Designing a minibinder against ribosomal RNA large subunit methyltransferase H from Oligoflexales

Target sequence: MKIQIVKVGKPADKTYLQLAKKYETRLKSFCKLDSRILKAQDGVEKSTRDLLAKLDIDPTTLRPDPGHVIYTLDERGRNFSSPDLAKTLRTSIDDGRVKTVSFVIGGPYGVPEELKKASQHVWSLSNAVFPSDMAWVMVWEQVYRASTIIRGTSYHHA

Starting binder sequence: MSISKEQYKVAKELVRYFEKLKNNDDYTISEESQRYIIMDVLGIDDEEEGKAIYKEMLEEIKKQ

Folding the sequences together gives this model.
Amino acid sequence: MKIQIVKVGKPADKTYLQLAKKYETRLKSFCKLDSRILKAQDGVEKSTRDLLAKLDIDPTTLRPDPGHVIYTLDERGRNFSSPDLAKTLRTSIDDGRVKTVSFVIGGPYGVPEELKKASQHVWSLSNAVFPSDMAWVMVWEQVYRASTIIRGTSYHHA
Amino acid sequence: MSISKEQYKVAKELVRYFEKLKNNDDYTISEESQRYIIMDVLGIDDEEEGKAIYKEMLEEIKKQ
């Protein structure tokens, strides 16, 4: 099973990139890992089409693929505590059919409705809207924290 | 002094945003996650130093 963290648009500051790399390095001992930064597209329709294509999602069916579990980040989604995220991620690890788990952080147009329909989870970090660079590094930290809970390593205390 | 201006600026911006979440009774990432993110931005390994600099940044934000 592979985890991929997908961000639309380049980080505005190299400090965010350096932080994400720290979490990527820590996570490599847990799973196969892929960090993808996609080029931001001009306009909602192009952004949607590109994102669906990059995630191998059929734009006509939008059916969730049981082999590809997708978490999309949206402020109107469901909150996951760190233990909740660890539990849902552990379920995917234990399911022999799951090949890829993706966490998708949208760009200036957010995550399109088409992608949310194709996703098993729509994840809210906050009722407030995060800047995408901040949401991205928070997702990195939360996925790492979930991995420490799954493995029982000393990182998560609350 | 290994903390760069860019690191400090990004960390302080994150603290400003994290404090907005607390004011909204938000159920996002824990205070521990918030502090650990700040420490990782700044390259701080010591938890007490991390708590101290978080508090210092918060006081600076409140003075603005």

Every structure and binding outcome here comes from computation, not from experiment.

1. Problem: The starting binder is the first template, the best design so far, on which each mutant is built. How does E13A/L21M/D26A compare? Solution: It comes out far behind in the prediction. Binder A13 scarcely reaches target M134, and A26 cannot make the aspartate's hydrogen bond to the backbone of target N127. M21 keeps the leucine's partners, target S126 and F130. The shortened side chains may be costly, but no replacement is tested alone.

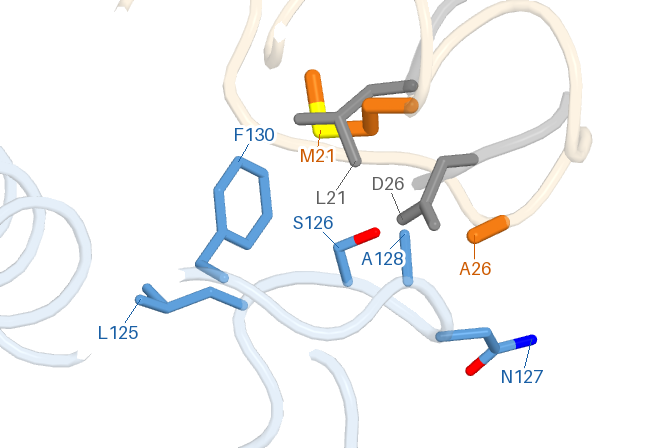
D26A and L21M near target S126, N127 and F130, with old side chains gray, new ones orange and target residues blue. Here and below, any dashes link polar atoms that lie close in one sampled model; the discussion ignores those that don't recur across predictions.

2. Problem: What does E6L/Y17W/F18M/T28V do to the template? Solution: It is predicted to be very harmful. No reliable bound structure emerges, so only the old contacts offer clues. In the template, binder Y17 lies against target F130, P131 and M134, and F18 against target M138. Reshaping both aromatic residues may spoil their fit to this hydrophobic surface.

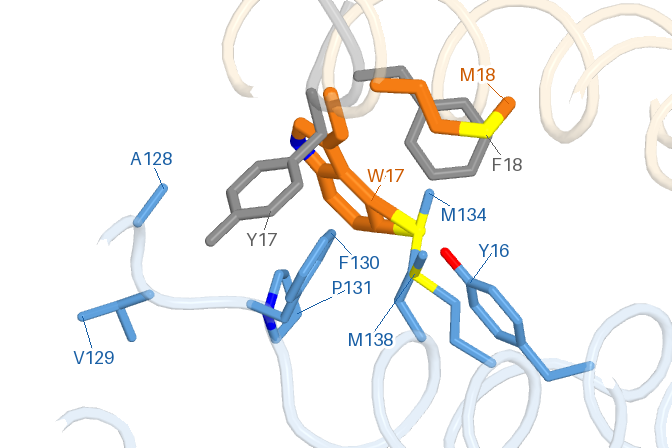
Y17W and F18M with target F130, P131, M134 and M138.

3. Problem: How does Y17D/I29Q/E32M/V41S fare? Solution: The prediction puts it far behind, with its placement uncertain. Polar groups replace binder Y17, I29 and V41, which rest against target F130, Q142 and L19 respectively, while methionine cannot keep binder E32's salt bridge to target R145. Losing so much nonpolar surface is a plausible cause.

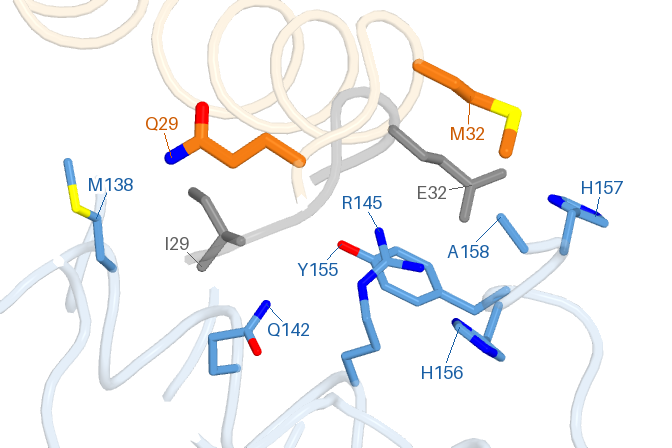
E32M and I29Q, overlaid on the template's pose, near target Q142, R145 and H157.

4. Problem: What is expected of L21D/Y27W/E32R/G43V? Solution: This mutant also falls far behind in the prediction. Binder D21 leaves target S126 and F130 for A128. R32 gives up the glutamate's hydrogen bonds to target H157 and brings a positive charge near target R145, where a salt bridge had been. Binder W27 gains contact with target N79, but the poorly placed charges probably outweigh it.

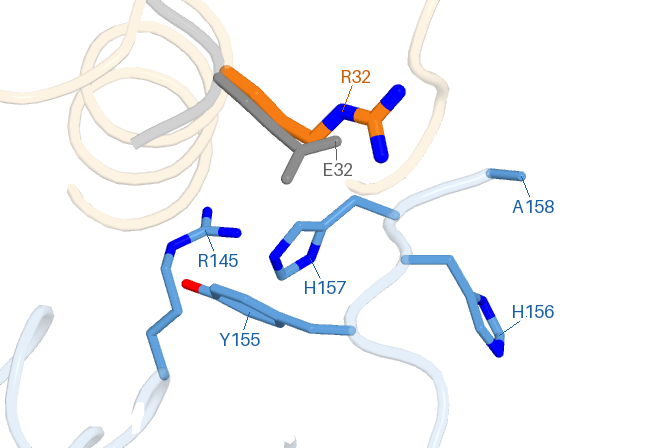
E32R beside target R145, Y155 and H157.

5. Problem: Does V10A/D40N/V41L help or hurt? Solution: It is predicted to be harmful. Binder A10 keeps target T15 but no longer reaches target D13 or Y16. Neutral N40 still hydrogen-bonds to target Y23 and R26, yet cannot form the salt bridge with R26. Binder L41 adds target Y16 to its contact with L19, apparently too little compensation.

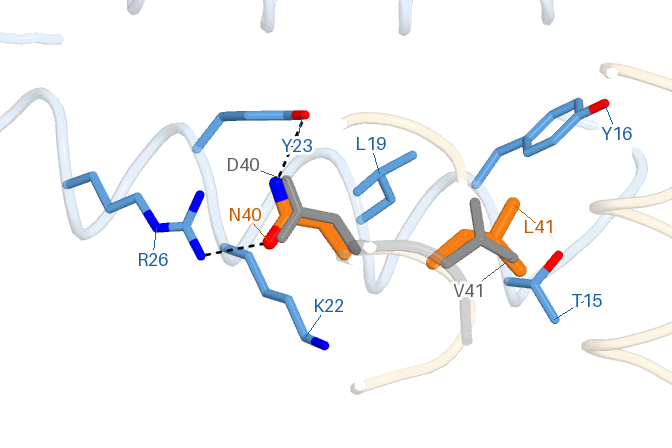
D40N and V41L with target Y16, L19, Y23 and R26.

6. Problem: Where does L14V/F18H/L21M/I37M stand? Solution: It stands well behind the template in the prediction. On the binder's first helix, the shorter V14 only grazes target M134, and the more polar H18 loses target M138. Binder M21 and M37 extend to target A128 and V137 respectively, so weaker hydrophobic packing at 14 and 18 is the likelier explanation.

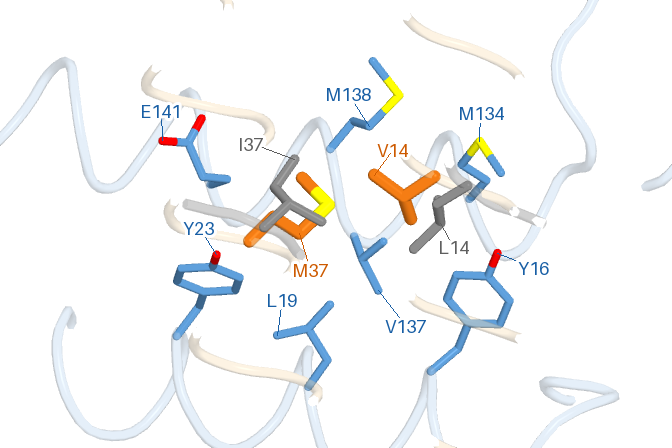
I37M and L14V around target M134, V137, M138 and E141.

7. Problem: What follows from D26L/T28S/E32W? Solution: The set is predicted to be harmless, though no improvement, and the template stays. Binder L26 and S28 lose hydrogen bonds to the backbone of target N127 and L125, while W32 rests against target H157 without the salt bridge to R145. Unchanged binder Y27 gains hydrogen bonds to target F80 and S126, which may offset these losses.

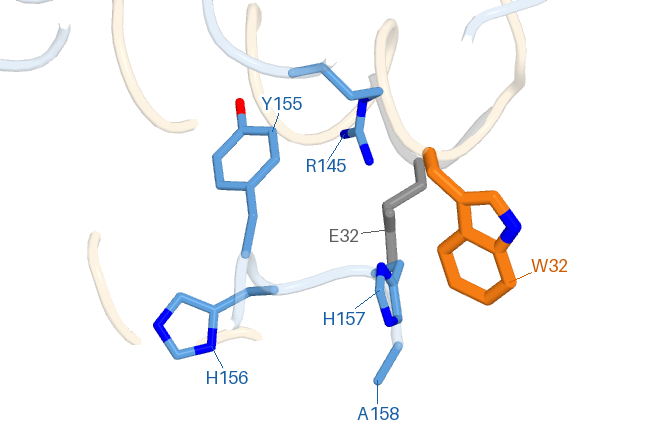
E32W next to target R145 and H157.

8. Problem: How does E6T/Q7T/V41M/G43Q compare? Solution: It comes out about level in the prediction and is not adopted. Binder positions 6, 7 and 43 have at most glancing contact before and after. M41 spreads from target L19 onto T15 and Y16, with no net benefit, suggesting that these edges of the interface tolerate change.

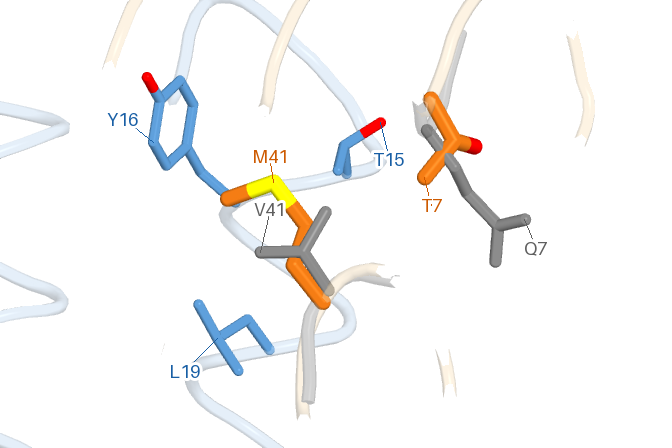
V41M and Q7T near target T15, Y16 and L19.

9. Problem: What happens with L14M/Y36L/I37W? Solution: The prediction finds it very harmful and cannot settle on a binding position. In the template, binder L14 meets target M134, Y36 meets target Y155, and I37 fits against target M138 and E141. Tryptophan may be too bulky for that last site, although the other replacements could contribute.

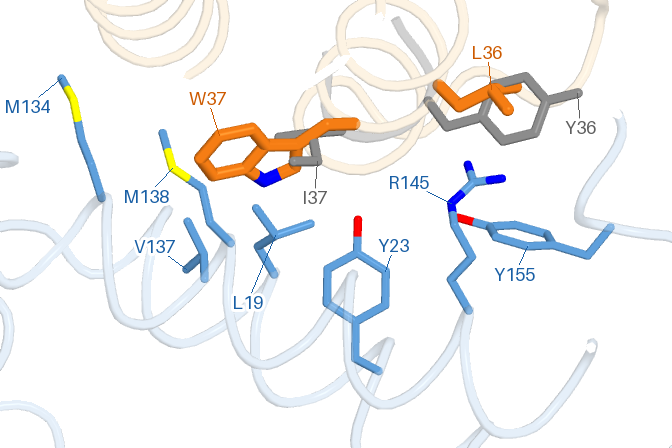
I37W and Y36L, superimposed on the template's pose, with target M134, M138 and Y155.

10. Problem: Is F18Y/T28L/Y36V/D40W an improvement? Solution: No, it trails badly in the prediction, without a dependable model of the complex. Tryptophan cannot reproduce binder D40's salt bridge to target R26, and Y18 adds a hydroxyl near hydrophobic target M138. Binder L28 also lacks the hydroxyl that bonded to target L125. Any of these could matter.

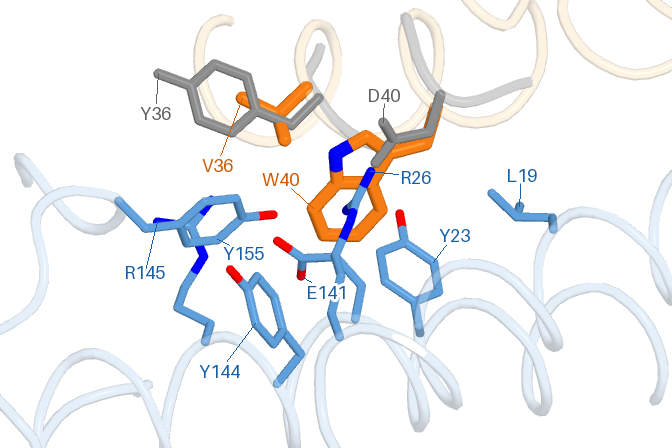
D40W and Y36V, laid onto the template's pose, near target Y23, R26 and Y155.

11. Problem: How does E13D/S33L/Y36K/D40E perform? Solution: A very harmful effect is predicted, and the binding position is again unresolved. The small binder S33, on the second helix, hydrogen-bonds to target E141, Q142 and R145, which a leucine side chain cannot do. Binder E40 keeps its charge but is longer, and K36 adds positive charge near target arginines. Disruption of this polar patch is a reasonable guess.

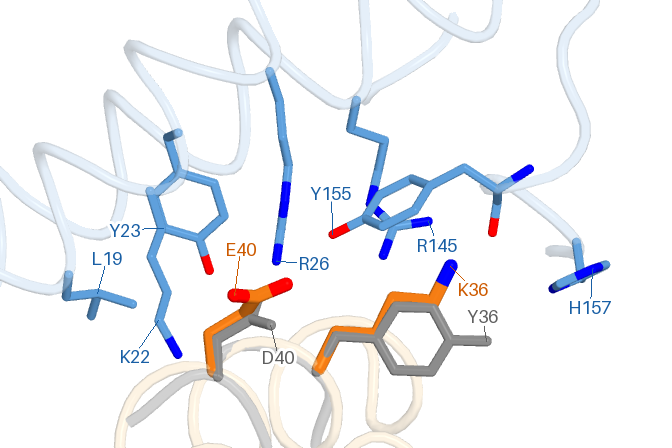
D40E and Y36K, placed on the template's pose, with target Y23, R26, R145 and Y155.

12. Problem: What is the effect of Y27F/E31P/Y36M? Solution: The mutant comes out ahead in the prediction and becomes the template. In the binder's loop, Y27 had no lasting contact, whereas F27 nestles against target S126, F130 and M138. Removing the hydroxyl plausibly lets the ring enter this largely nonpolar site. Binder M36 retains target Y155, and P31 stays clear of the target but might steady the start of the second helix. Their separate contributions are unknown.

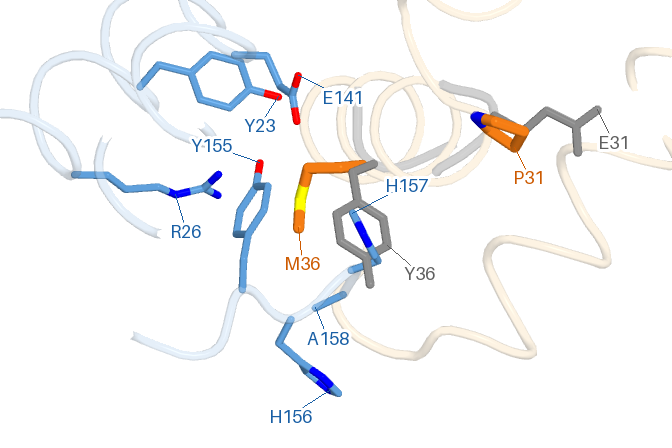
Y36M and E31P with target Y23, E141, Y155 and H157.

13. Problem: On the new template, how does Y17D/T28V/M36G/V41A do? Solution: It lands far behind in the prediction. Binder D17 keeps target M134 but loses F130 and P131, and a carboxylate seems ill suited to that nonpolar patch. G36 loses target Y155, and A41 hardly reaches target L19. Binder V28 drops a hydrogen bond to target F80 while preserving the backbone pairing with target L125.

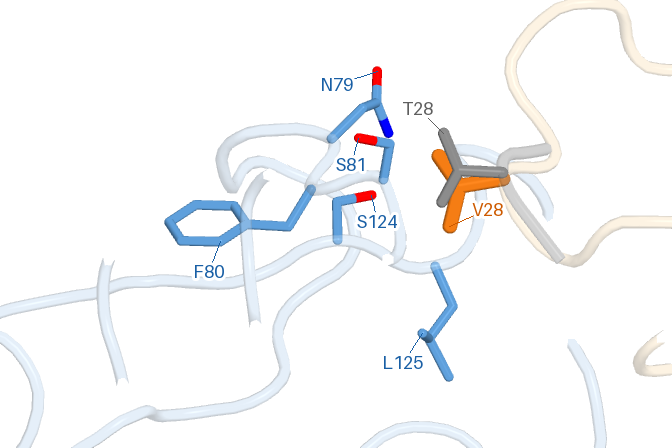
T28V beside target N79, F80 and L125.

14. Problem: What does N24L/F27Y/I29Q/I37L bring? Solution: It is predicted to be very harmful. With its hydroxyl restored, binder Y27 loses its hold on target S126, F130 and M138. Q29 only brushes target M138 and Q142, and binder T28 loses its backbone pairing with target L125. Binder L24 gains target A128 and L37 gains target L19 and Y23, but these apparently cannot make up for a loosened loop.

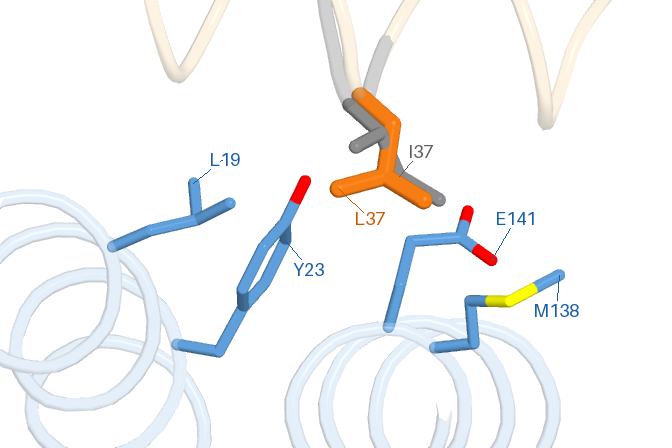
I37L among target L19, Y23, M138 and E141.

15. Problem: How does F27Y/I29F/M36N compare? Solution: The prediction places it behind the template. Binder F29 keeps target M138 and Q142, and N36 adds a hydrogen bond to target Y155. Binder Y27, however, again loses target F130 and M138, which supports the inference that this site prefers a ring without a hydroxyl.

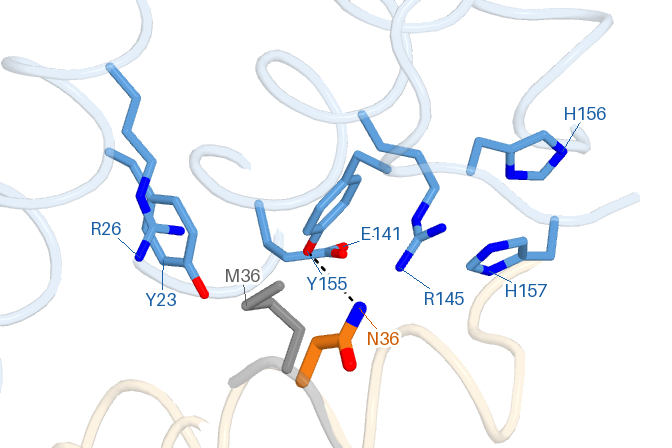
M36N near target Y23, R145 and Y155.

16. Problem: What comes of E6S/L14F/D26S/V41A? Solution: These replacements are together predicted to be helpful, and the mutant becomes the template. Binder S6 hydrogen-bonds to target D13 and T15, where glutamate made little contact. The larger F14 covers target Y16 and V137 as well as M134. Binder S26 adds contact with target S126 and a hydrogen bond to the N127 backbone, while A41 still meets target L19. Fuller hydrophobic packing and well-placed small hydroxyls may both contribute.

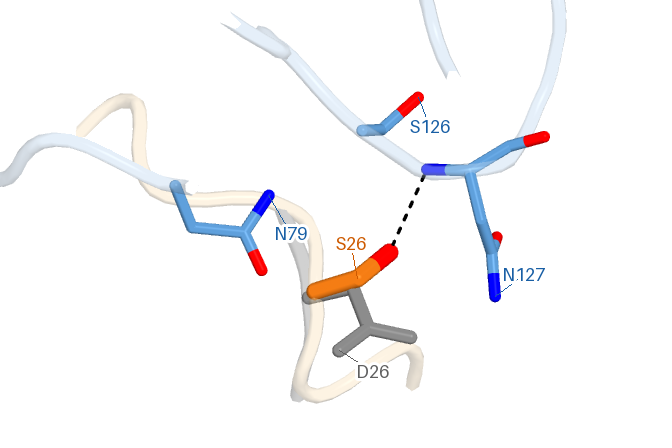
D26S with target N79, S126 and N127.

17. Problem: Against this template, how does Y17H/F27L/M36F/D40S fare? Solution: It comes out behind in the prediction. Binder H17 and L27 keep their predecessors' partners, including target F130, and F36 regains target Y155. The clearest loss is at binder S40, which retains a backbone hydrogen bond to target K22 but gives up the hydrogen bond to Y23 and the salt bridge to R26. That loss may explain the decline.

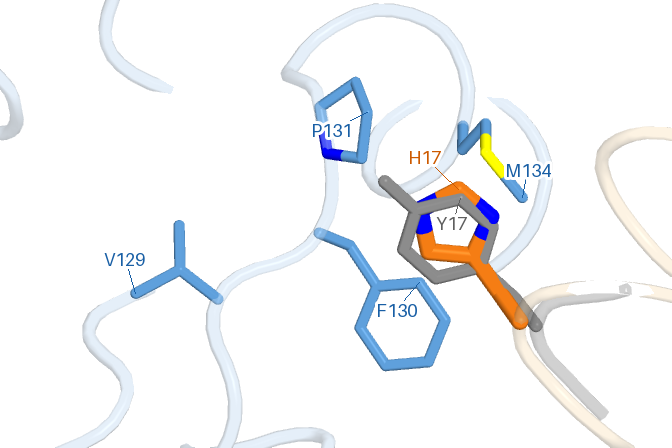
Y17H against target F130, P131 and M134.

18. Problem: What is the outcome of E13N/Y17L/T28V? Solution: The combination is predicted to be harmless but no better, so the template is kept. Binder L17 loses target P131 yet still covers F130 and M134, and N13 gains a hydrogen bond to target Y16. Binder V28 loses its hydrogen bond to target F80 but keeps the backbone pairing with L125. Neither the tyrosine ring nor the threonine hydroxyl appears essential in this setting.

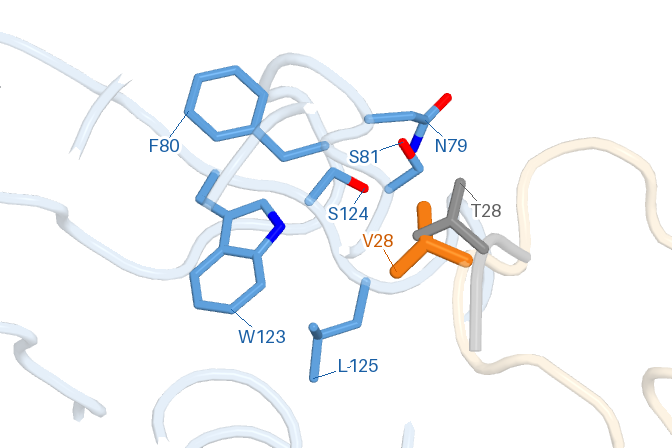
T28V near target N79, F80 and L125.

The best design overall is mutant 16, which carries E6S/L14F/D26S/Y27F/E31P/Y36M/V41A relative to the start. It comes out ahead of the starting binder in the prediction, with a confidently modelled interface.

Final binder sequence: MSISKSQYKVAKEFVRYFEKLKNNDSFTISPESQRMIIMDALGIDDEEEGKAIYKEMLEEIKKQ

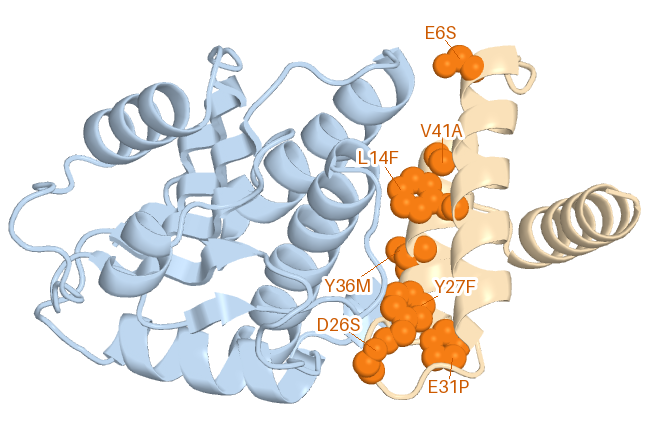
The whole final complex, with the target pale blue, the binder pale orange and side chains that differ from the start as orange spheres.

The predictions favor a binder that covers the target's Y16, F130, P131, M134, V137 and M138 with hydrophobic side chains. Binder V10, F14, Y17, F18, L21 and I37 supply this surface, and leucine can serve at 17. In the loop, they favor phenylalanine at binder 27 against target F130, isoleucine at 29 against target Q142, and a backbone at 28 that pairs with target L125.

Around that core, the predictions favor short polar side chains: binder S6 by target D13 and T15, S26 by target N127, S33 by target E141, Q142 and R145, and D40 by target Y23 and R26. Every mutant that replaces D40 falls behind. Binder E32 pairs with target R145, although a mutant with tryptophan there holds level, and binder 41 accepts both alanine and methionine.

The changes to avoid, according to the predictions, are aspartate at binder 17 or 21, glutamine at 29, arginine at 32, a return to tyrosine at 27, and replacement of F18, I37 or D40. Since every mutant combines several replacements, these preferences for single positions remain inferences.